Designing a minibinder for a bacterial enoyl-CoA hydratase

Target sequence: MYKEGEAIIRDSISCEKPMVAKVWAPGAHSLGASLASACDFVYAADDATFSDPHLSGFAVPPGDGGALLWPARIGLTRAREFLLTGRVATADEAVEIGLINKSVPAESLDAEVDALVAKLKSYDTFALKMSKKWLNQYVLQDLNTVGLGMLTAEGMLLAGGALSSAGDFLDTQK

Starting binder sequence: MDLSKDIKSVEDVAKKIEEEGFEILDIRPLDGGYLLTFKKKDDDDNDIYIVYYYGNSVVLIEIL

Backbone model:
């Protein structure tokens, strides 16, 4: 379950093709936020919200890539607030802090993304591909360090025979 | 396509995708939700579309 979520996040970051996310209400939360943040662009309906309640809502660390992607987009100070409290951002706040690119009325979202897609498709394919790959090197570097820790922790929590061990460990945390 | 209204299940998402002229290629469970992969029917631009649907998340991704 979580292994597949992390694999799709890594594949999205490594993907050579441009990826554009449209986020509809209710929004993008937990893995949804990680998937959106792994894309090159994120546009949202203005009534969508964003959060990562792994810790606050499910008592598990944000091992689906959230601990990588939130700081990469909004800086560590803001990322700690969202990841450690589960706080919800509106789409407009998400734009303001740099989590996403645009917040627009829901009825405009398709047209706004279509315009972006048309612009991207107008470029030389190799030049666009290489530009994305170079921009993603920072994220891939962090994935190879922070991501290894995240995968290990989720593997321990999700392993069937180790669930009671993870439960015992969590009971000792304060 | 507006996935914010009249969507209460993955079946509703799938229906909306097909109504909008797309062909669903795959639906699979992922992290408590569903991942739907689809493409435009009669369009040979090879664009792939993904929706992640889980109660509080509706994320559509276009892969160029």
């Amino acid at each position: 379950m979580y292994k597949e979520g992390e694999a799709i996040i890594r594949d999205s970051i490594s993907c050579e093709k441009p990826m554009v996310a449209k986020v509809w209400a209710p929004g993008a939360h937990s893995l949804g936020a990680s998937l959106a943040s792994a894309c090159d662009f994120v546009y949202a309906a203005d009534d969508a919200t964003f959060s990562d309640p792994h810790l606050s809502g499910f008592a598990v660390p944000p091992g689906d890539g959230g601990a990588l992607l939130w700081p990469a987009r909004i800086g560590l100070t803001r990322a700690r607030e969202f990841l450690l409290t589960g706080r919800v951002a509106t789409a407009d706040e998400a734009v303001e802090i740099g989590l996403i690119n645009k917040s627009v009325p829901a009825e405009s979202l398709d047209a706004e993304v279509d315009a972006l897609v048309a612009k991207l498709k107008s470029y030389d394919t190799f030049a666009l591909k290489m530009s994305k790959k170079w921009l993603n090197q920072y994220v891939l570097q962090d994935l190879n360090t922070v991501g290894l820790g995240m995968l290990t922790a989720e593997g321990m929590l999700l392993a069937g025979g180790a669930l009671s061990s993870a439960g015992d460990f969590l009971d000792t945390q304060k | 396509m507006d996935l914010s209204k009249d969507i209460k299940s993955v079946e509703d998402v799938a229906k909306k995708i097909e109504e909008e002229g797309f062909e669903i290629l795959d639906i699979r469970p992922l992290d408590g939700g569903y991942l739907l992969t689809f493409k435009k029917k009669d369009d040979d631009d090879n664009d792939i579309y993904i929706v992640y649907y889980y109660g509080n998340s509706v994320v559509l991704i276009e892969i160029l």

All structures and binding outcomes here are computed predictions, and none has been measured.

1. Problem: Does the binder mutation D31E leave less predicted affinity than the template, the best design so far (here the starting one)? Solution: No, about the same, and the template stays. Either acid in this loop rests against target L31 and lies near the like charge of target D64, so the extra length resolves nothing. Binder L64 also loses contact with target K121.

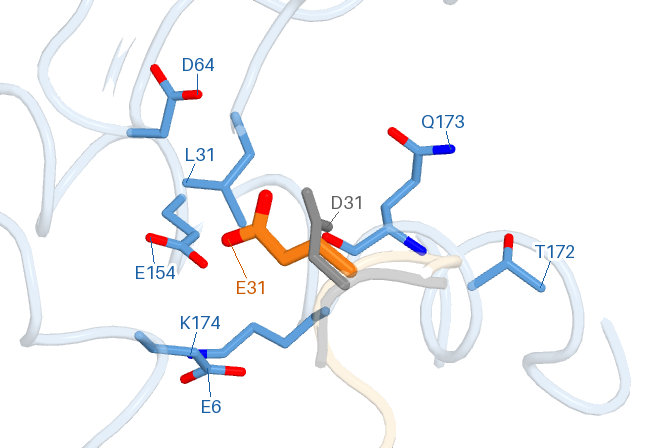
D31E near target L31 and D64, with the old side chain gray, the new one orange and target residues blue. Each close-up shows one of several predicted models, with close polar atoms joined by dashes; some don't hold up in repeat predictions, and the text doesn't count them.

2. Problem: If we introduce L3I+L30Y+G32L, should we expect the binder to improve? Solution: No, expect a large decline. Y30 keeps the leucine's contacts with target E4, I8 and L31 and adds hydrogen bonds to the target backbone, while L32 newly reaches target F58 and L170. However, I3 only grazes target W24, and binder I61 loses target A21. The added contacts do not secure a gain, and no single mutation can be blamed.

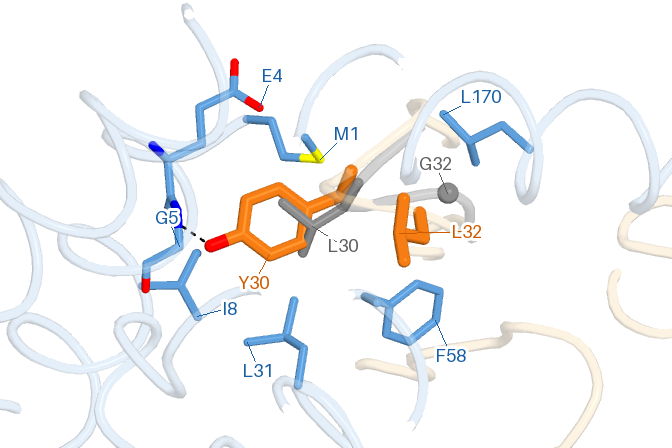
L30Y and G32L with target E4, G5, I8, L31, F58 and L170.

3. Problem: Comment on whether I63E favours or disfavours binding. Solution: It is predicted to disfavour binding. I63, in the binder's fourth strand, lies against target K17 and M19. Glutamate touches target C15 and K17 but loses M19 and forms no salt bridge with the lysine. A hydrophobic side chain probably suits the methionine better.

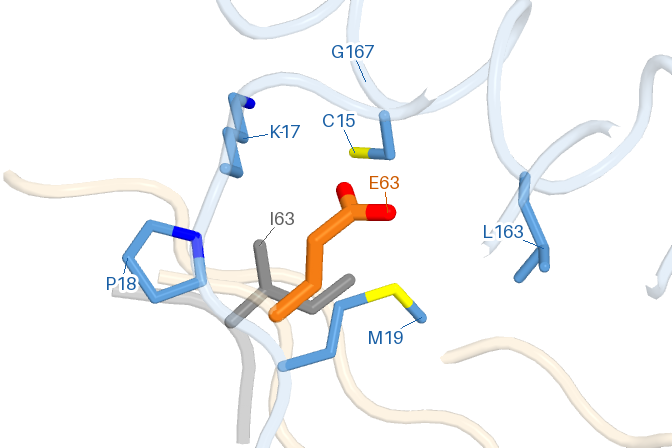
I63E with target C15, K17 and M19.

4. Problem: Is L3K+Y52F+L64I likely to hurt the interaction? Solution: Yes, it likely hurts it badly. F52 and I64 preserve the contacts of the residues they replace. K3, though, gives up the leucine's contact with target W24, and binder M1 and D2 lose their contacts too. A loosened N-terminus is a plausible cause, although this trial cannot separate the three mutations.

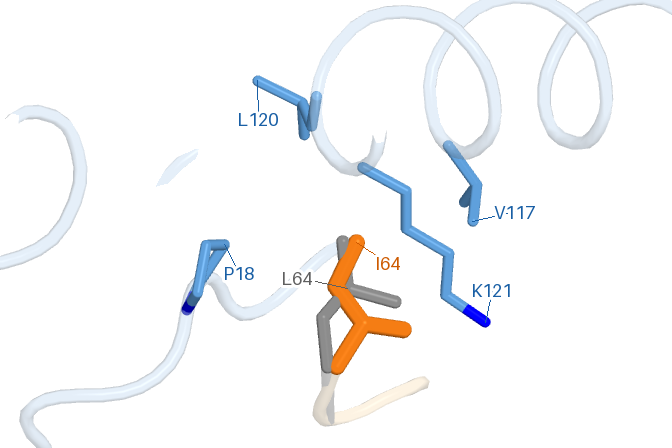
L64I with target P18, V117, L120 and K121.

5. Problem: Does the E62Q variant retain less affinity than the template? Solution: No, it is predicted to hold more, and it becomes the template. E62, in the fourth strand, has a salt bridge to target K22 but sits close to the acidic target D114. Glutamine gives up both the bridge and the like-charge pairing, and keeps the backbone hydrogen bond to target V20. A neutral, polar side chain seems to suit these mixed charges.

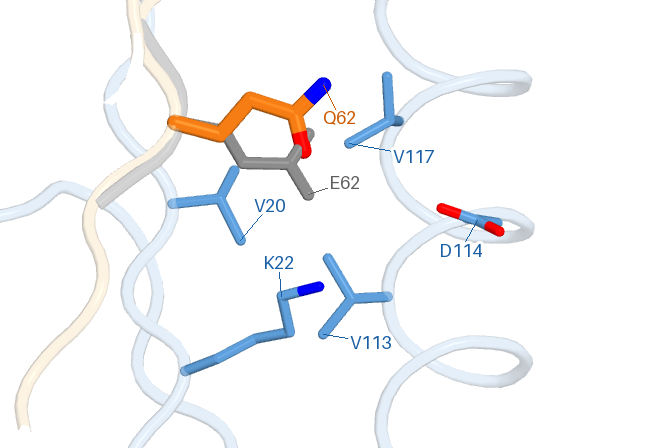
E62Q with target V20, K22 and D114.

6. Problem: Should we expect E19S+K39I+N56Y to improve the binder? Solution: No, expect no meaningful change. Binder positions 19, in the helix, and 39, in the second strand, have no lasting target contact before or after. In its loop, Y56 leans on target H29 as the asparagine does. It adds a hydrogen bond to H29 through its backbone, but the set is not kept.

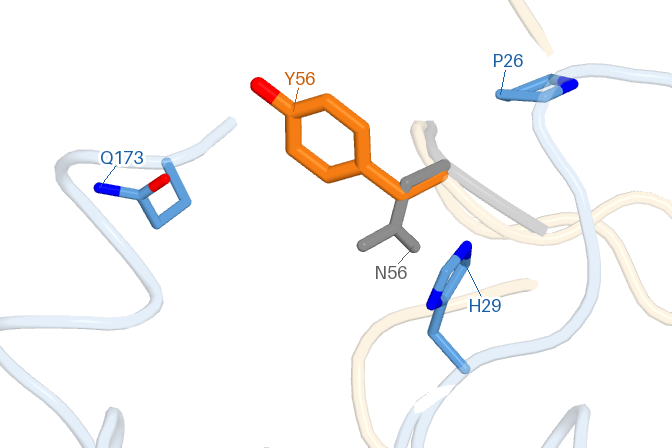
N56Y with target P26 and H29.

7. Problem: Does L60Y favour or disfavour binding? Solution: Neither, by prediction. Leucine and tyrosine both lie against target K22 and pair with its backbone, and binder N56 gains a backbone hydrogen bond to target H29. Strand pairing uses main-chain atoms, which may explain why this position tolerates a larger ring.

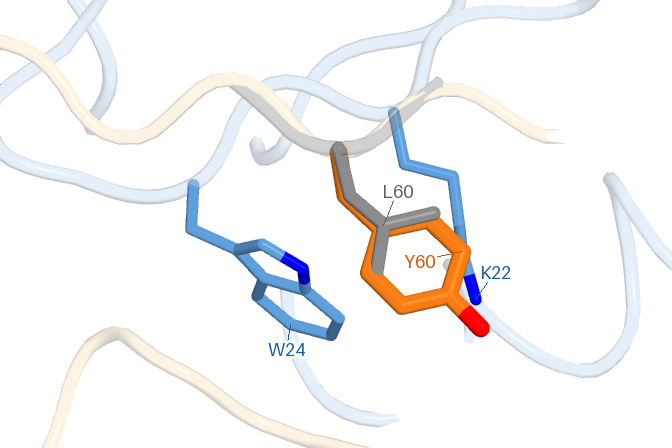
L60Y with target K22 and W24.

8. Problem: Could you tell me whether S4V+L60K+L64M is likely to hurt the interaction? Solution: Yes, it likely does. K60 keeps its backbone pairing but replaces leucine's packing on target K22 with a nearby like charge. V4 loses the serine's contact with target A25, and binder L3 slips off target W24, while M64 keeps the leucine's partners. Repulsion and the looser N-terminus may both contribute.

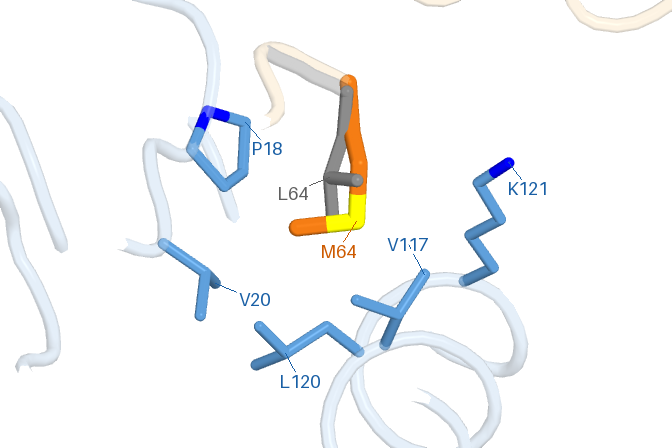
L64M with target P18, V117, L120 and K121.

9. Problem: Does the L3W variant keep less affinity than the template? Solution: Yes, it is predicted to keep less. Both side chains in this N-terminal loop rest on target W24, so the contacts do not explain the decline. Leucine may simply fit against that ring better than a second tryptophan does.

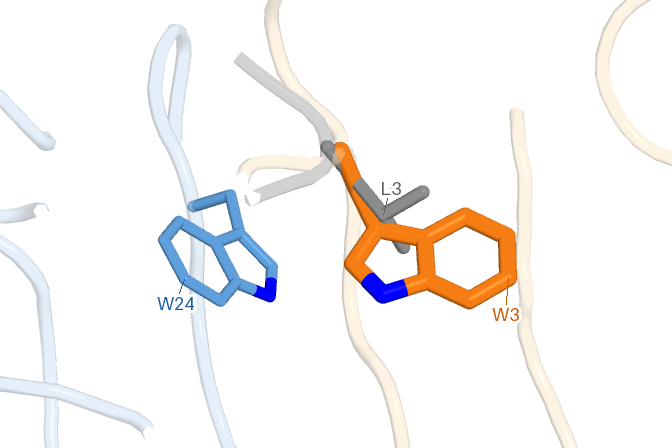
L3W with target W24.

10. Problem: If we introduce D31K+D47E+Q62K, should the binder improve? Solution: No, expect a decline. K31 trades its like-charge neighbour, target D64, for a salt bridge with target E154, and E47 preserves the bridge to target K121. K62 touches target V117 but brings positive charge near K121, which loses its contacts with binder D45 and L64. That disturbance may outweigh the new bridge.

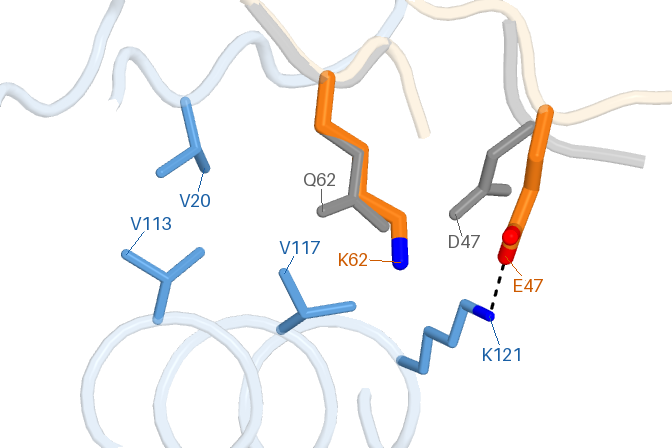
Q62K and D47E with target V20, V117 and K121.

11. Problem: Comment on whether M1Y+L30Y+L64R favours or disfavours binding. Solution: It is predicted to disfavour binding strongly. In the template, M1 hydrogen-bonds through its backbone to target D110, L30 touches target I8 and L31, and L64 sits among target P18, V117, L120 and K121. The variant cannot be placed reliably on the target, so its contacts are unknown. Arginine beside target K121 is one suspect, but only by inference.

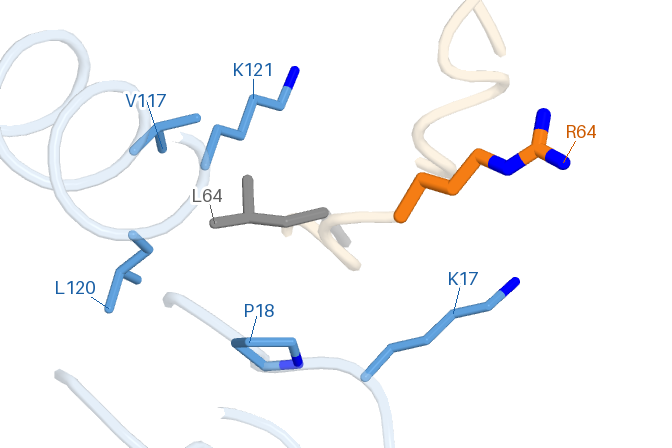
L64R with target P18, V117, L120 and K121.

12. Problem: Is Q62L likely to weaken the interaction? Solution: Yes, it probably weakens it. The backbone bond to target V20 survives, but leucine gains no packing, and binder L64 loses contact with target K121. Since leucine is also uncharged, glutamine's advantage probably involves its polarity or shape as well as its neutrality.

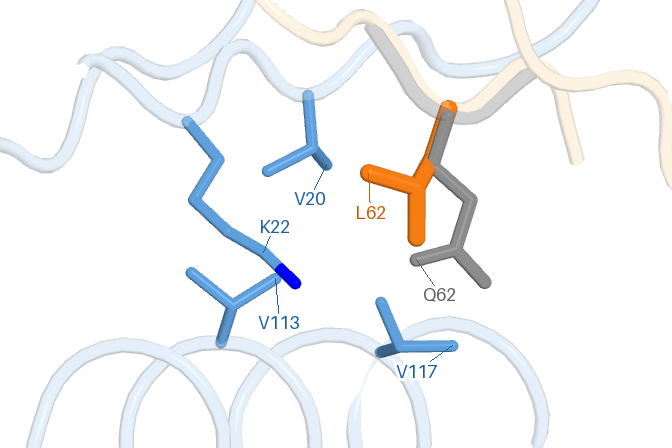
Q62L with target V20, K22 and V117.

13. Problem: Does the L64K variant retain less affinity than the template? Solution: Yes, far less is predicted. The C-terminal lysine keeps the backbone bond to target P18 and still touches target V117 and K121. It loses leucine's packing on target P18 and L120, however, and sets its charge beside target K121. Poorer hydrophobic contact and repulsion probably combine, despite new hydrogen bonds from binder N56 and Q62.

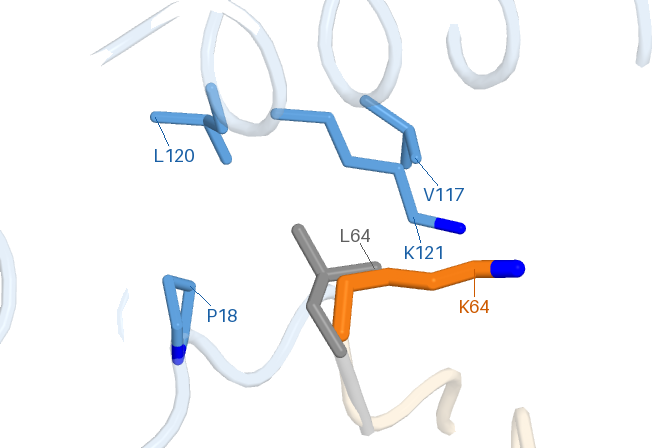
L64K with target P18, V117, L120 and K121.

14. Problem: Should we expect an improvement from L64I? Solution: No, expect little change, so leucine stays. Isoleucine keeps the backbone bond and the packing on target P18, V117, L120 and K121. This patch appears to accept either branched hydrophobic residue, which makes L64I an unlikely cause of the decline in trial 4.

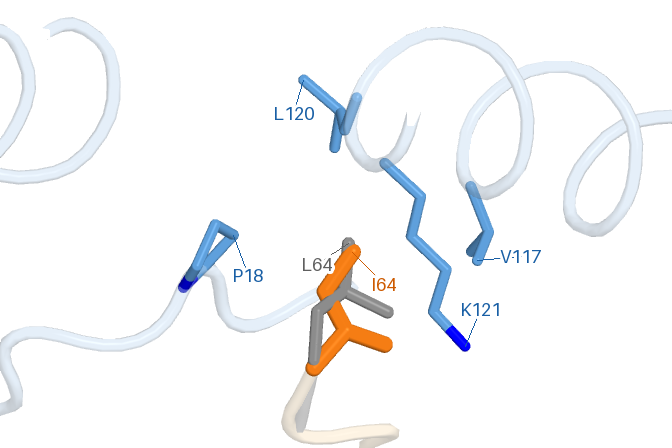
L64I with target P18, V117, L120 and K121.

15. Problem: Does D45N favour or disfavour binding? Solution: It is predicted to do neither. The loop aspartate forms a salt bridge with target K121, whereas asparagine only brushes that lysine. The bridge seems dispensable, perhaps because binder D47 also pairs with K121.

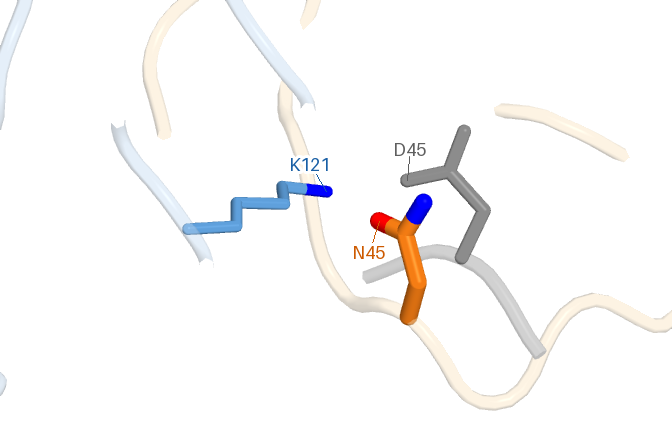
D45N with target K121.

16. Problem: Could you tell me whether D42G+Y54S+V58L is likely to hurt the interaction? Solution: No, it should actually help, and this variant becomes the template. Binder positions 42 and 54 have no lasting target contact either way. In the fourth strand, L58 keeps valine's backbone bonds to target W24 and G27 and its packing on W24. Binder M1 and D2 gain backbone hydrogen bonds to target K22 and D110 respectively, while binder S4 leaves target A25. Leucine may fit better, or the other mutations may let the N-terminus settle, but none is tested alone.

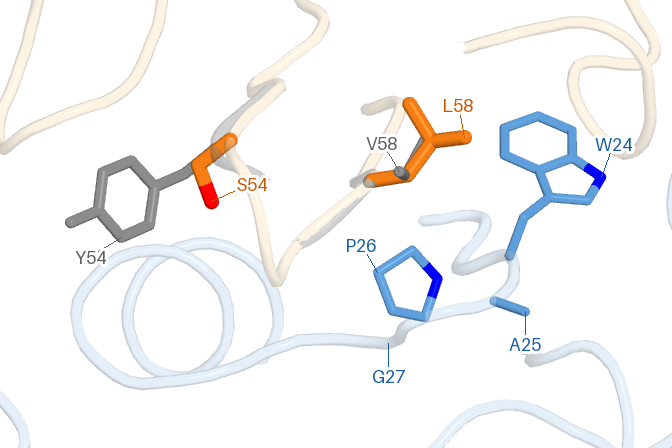
V58L and Y54S with target W24, A25, P26 and G27.

17. Problem: Does the S4M+D47W+Q62E variant hold less affinity than the template? Solution: Yes, it is predicted to hold much less. M4 packs on target W24 and A106, which serine only skims. W47 replaces a salt bridge to target K121 with packing. E62 regains its bridge to target K22 and its like-charge neighbour, target D114, while binder M1 loses its bond to K22. Trial 5 suggests that Q62E accounts for part of the loss.

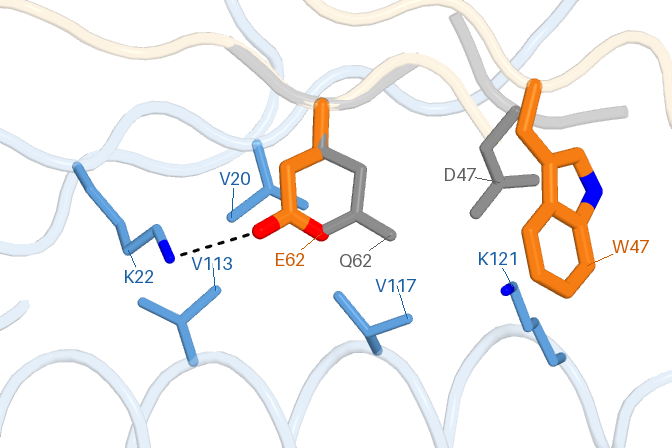
Q62E and D47W with target V20, K22, V117 and K121.

18. Problem: If we introduce Y52F, should we expect the binder to improve? Solution: No, expect about the same. From the third strand, either ring covers target L31, G32 and L35, so the hydroxyl appears unnecessary. With trial 14, this points to L3K as the likeliest culprit in trial 4, though the template has since changed.

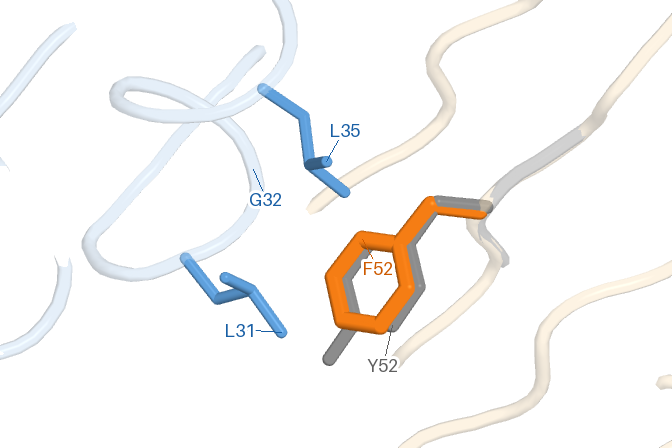
Y52F with target L31, G32 and L35.

19. Problem: Comment on whether S4A favours or disfavours binding. Solution: It is predicted to do neither, and the template stays. Serine and alanine both make only glancing contact with target W24 and A106, so the hydroxyl probably adds little. Elsewhere, binder L35 gains contact with target I8.

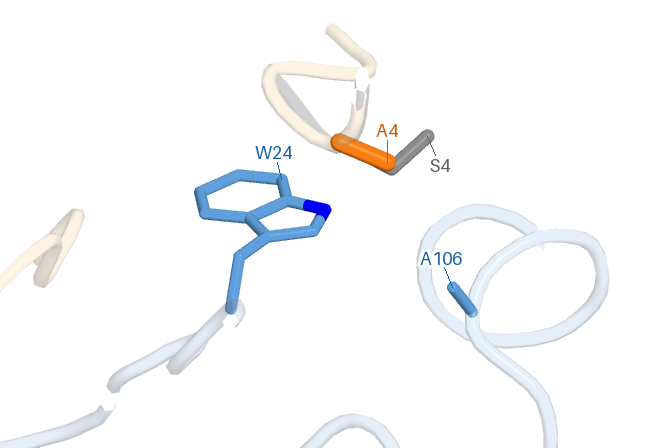
S4A with target W24 and A106.

The best design overall comes from trial 16 and carries D42G+Y54S+V58L+E62Q. It is predicted to bind far better than the starting design, with a confidently modelled interface.

Final binder sequence: MDLSKDIKSVEDVAKKIEEEGFEILDIRPLDGGYLLTFKKKGDDDNDIYIVYYSGNSLVLIQIL

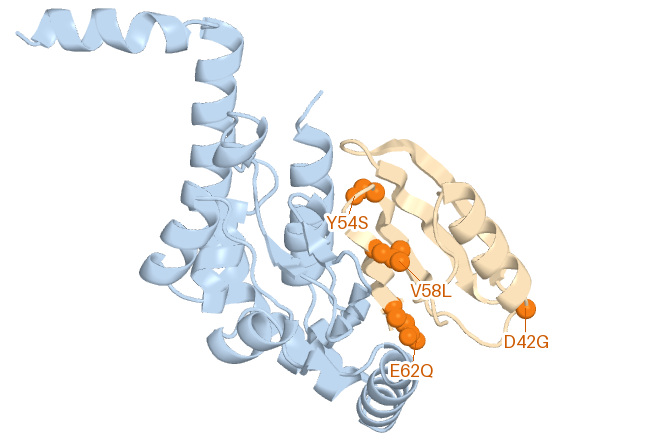
The final complex, with the target pale blue, the binder pale orange and side chains that differ from the start as orange spheres.

The predictions favour a binder that pairs its backbone, at positions 58, 60, 62 and 64, with the target stretch from P18 to G27. Hydrophobic side chains line this pairing: binder L58 on target W24, V59 on target V23, A28, G32 and A36, and I61 and I63 on target M19. Position 60 accepts leucine or tyrosine. Position 62 does best with neutral, polar glutamine, and position 64 with leucine or isoleucine against target P18, V117, L120 and K121.

Around that strand, the predictions favour leucine at binder position 3 against target W24 and accept either tyrosine or phenylalanine at 52 over target L31, G32 and L35. Binder L30 on target I8 and L31, and binder D47 paired with target K121, remain in the best design, though neither is tested alone.

The predictions argue against glutamate or leucine at 62, glutamate at 63, tryptophan at 3 and, most strongly, lysine at 64. Combined mutations also cast doubt on lysine at 3, 60 and 62. An added salt bridge or contact is no assurance of better predicted binding, especially when it comes with a nearby like charge or with lost hydrophobic packing.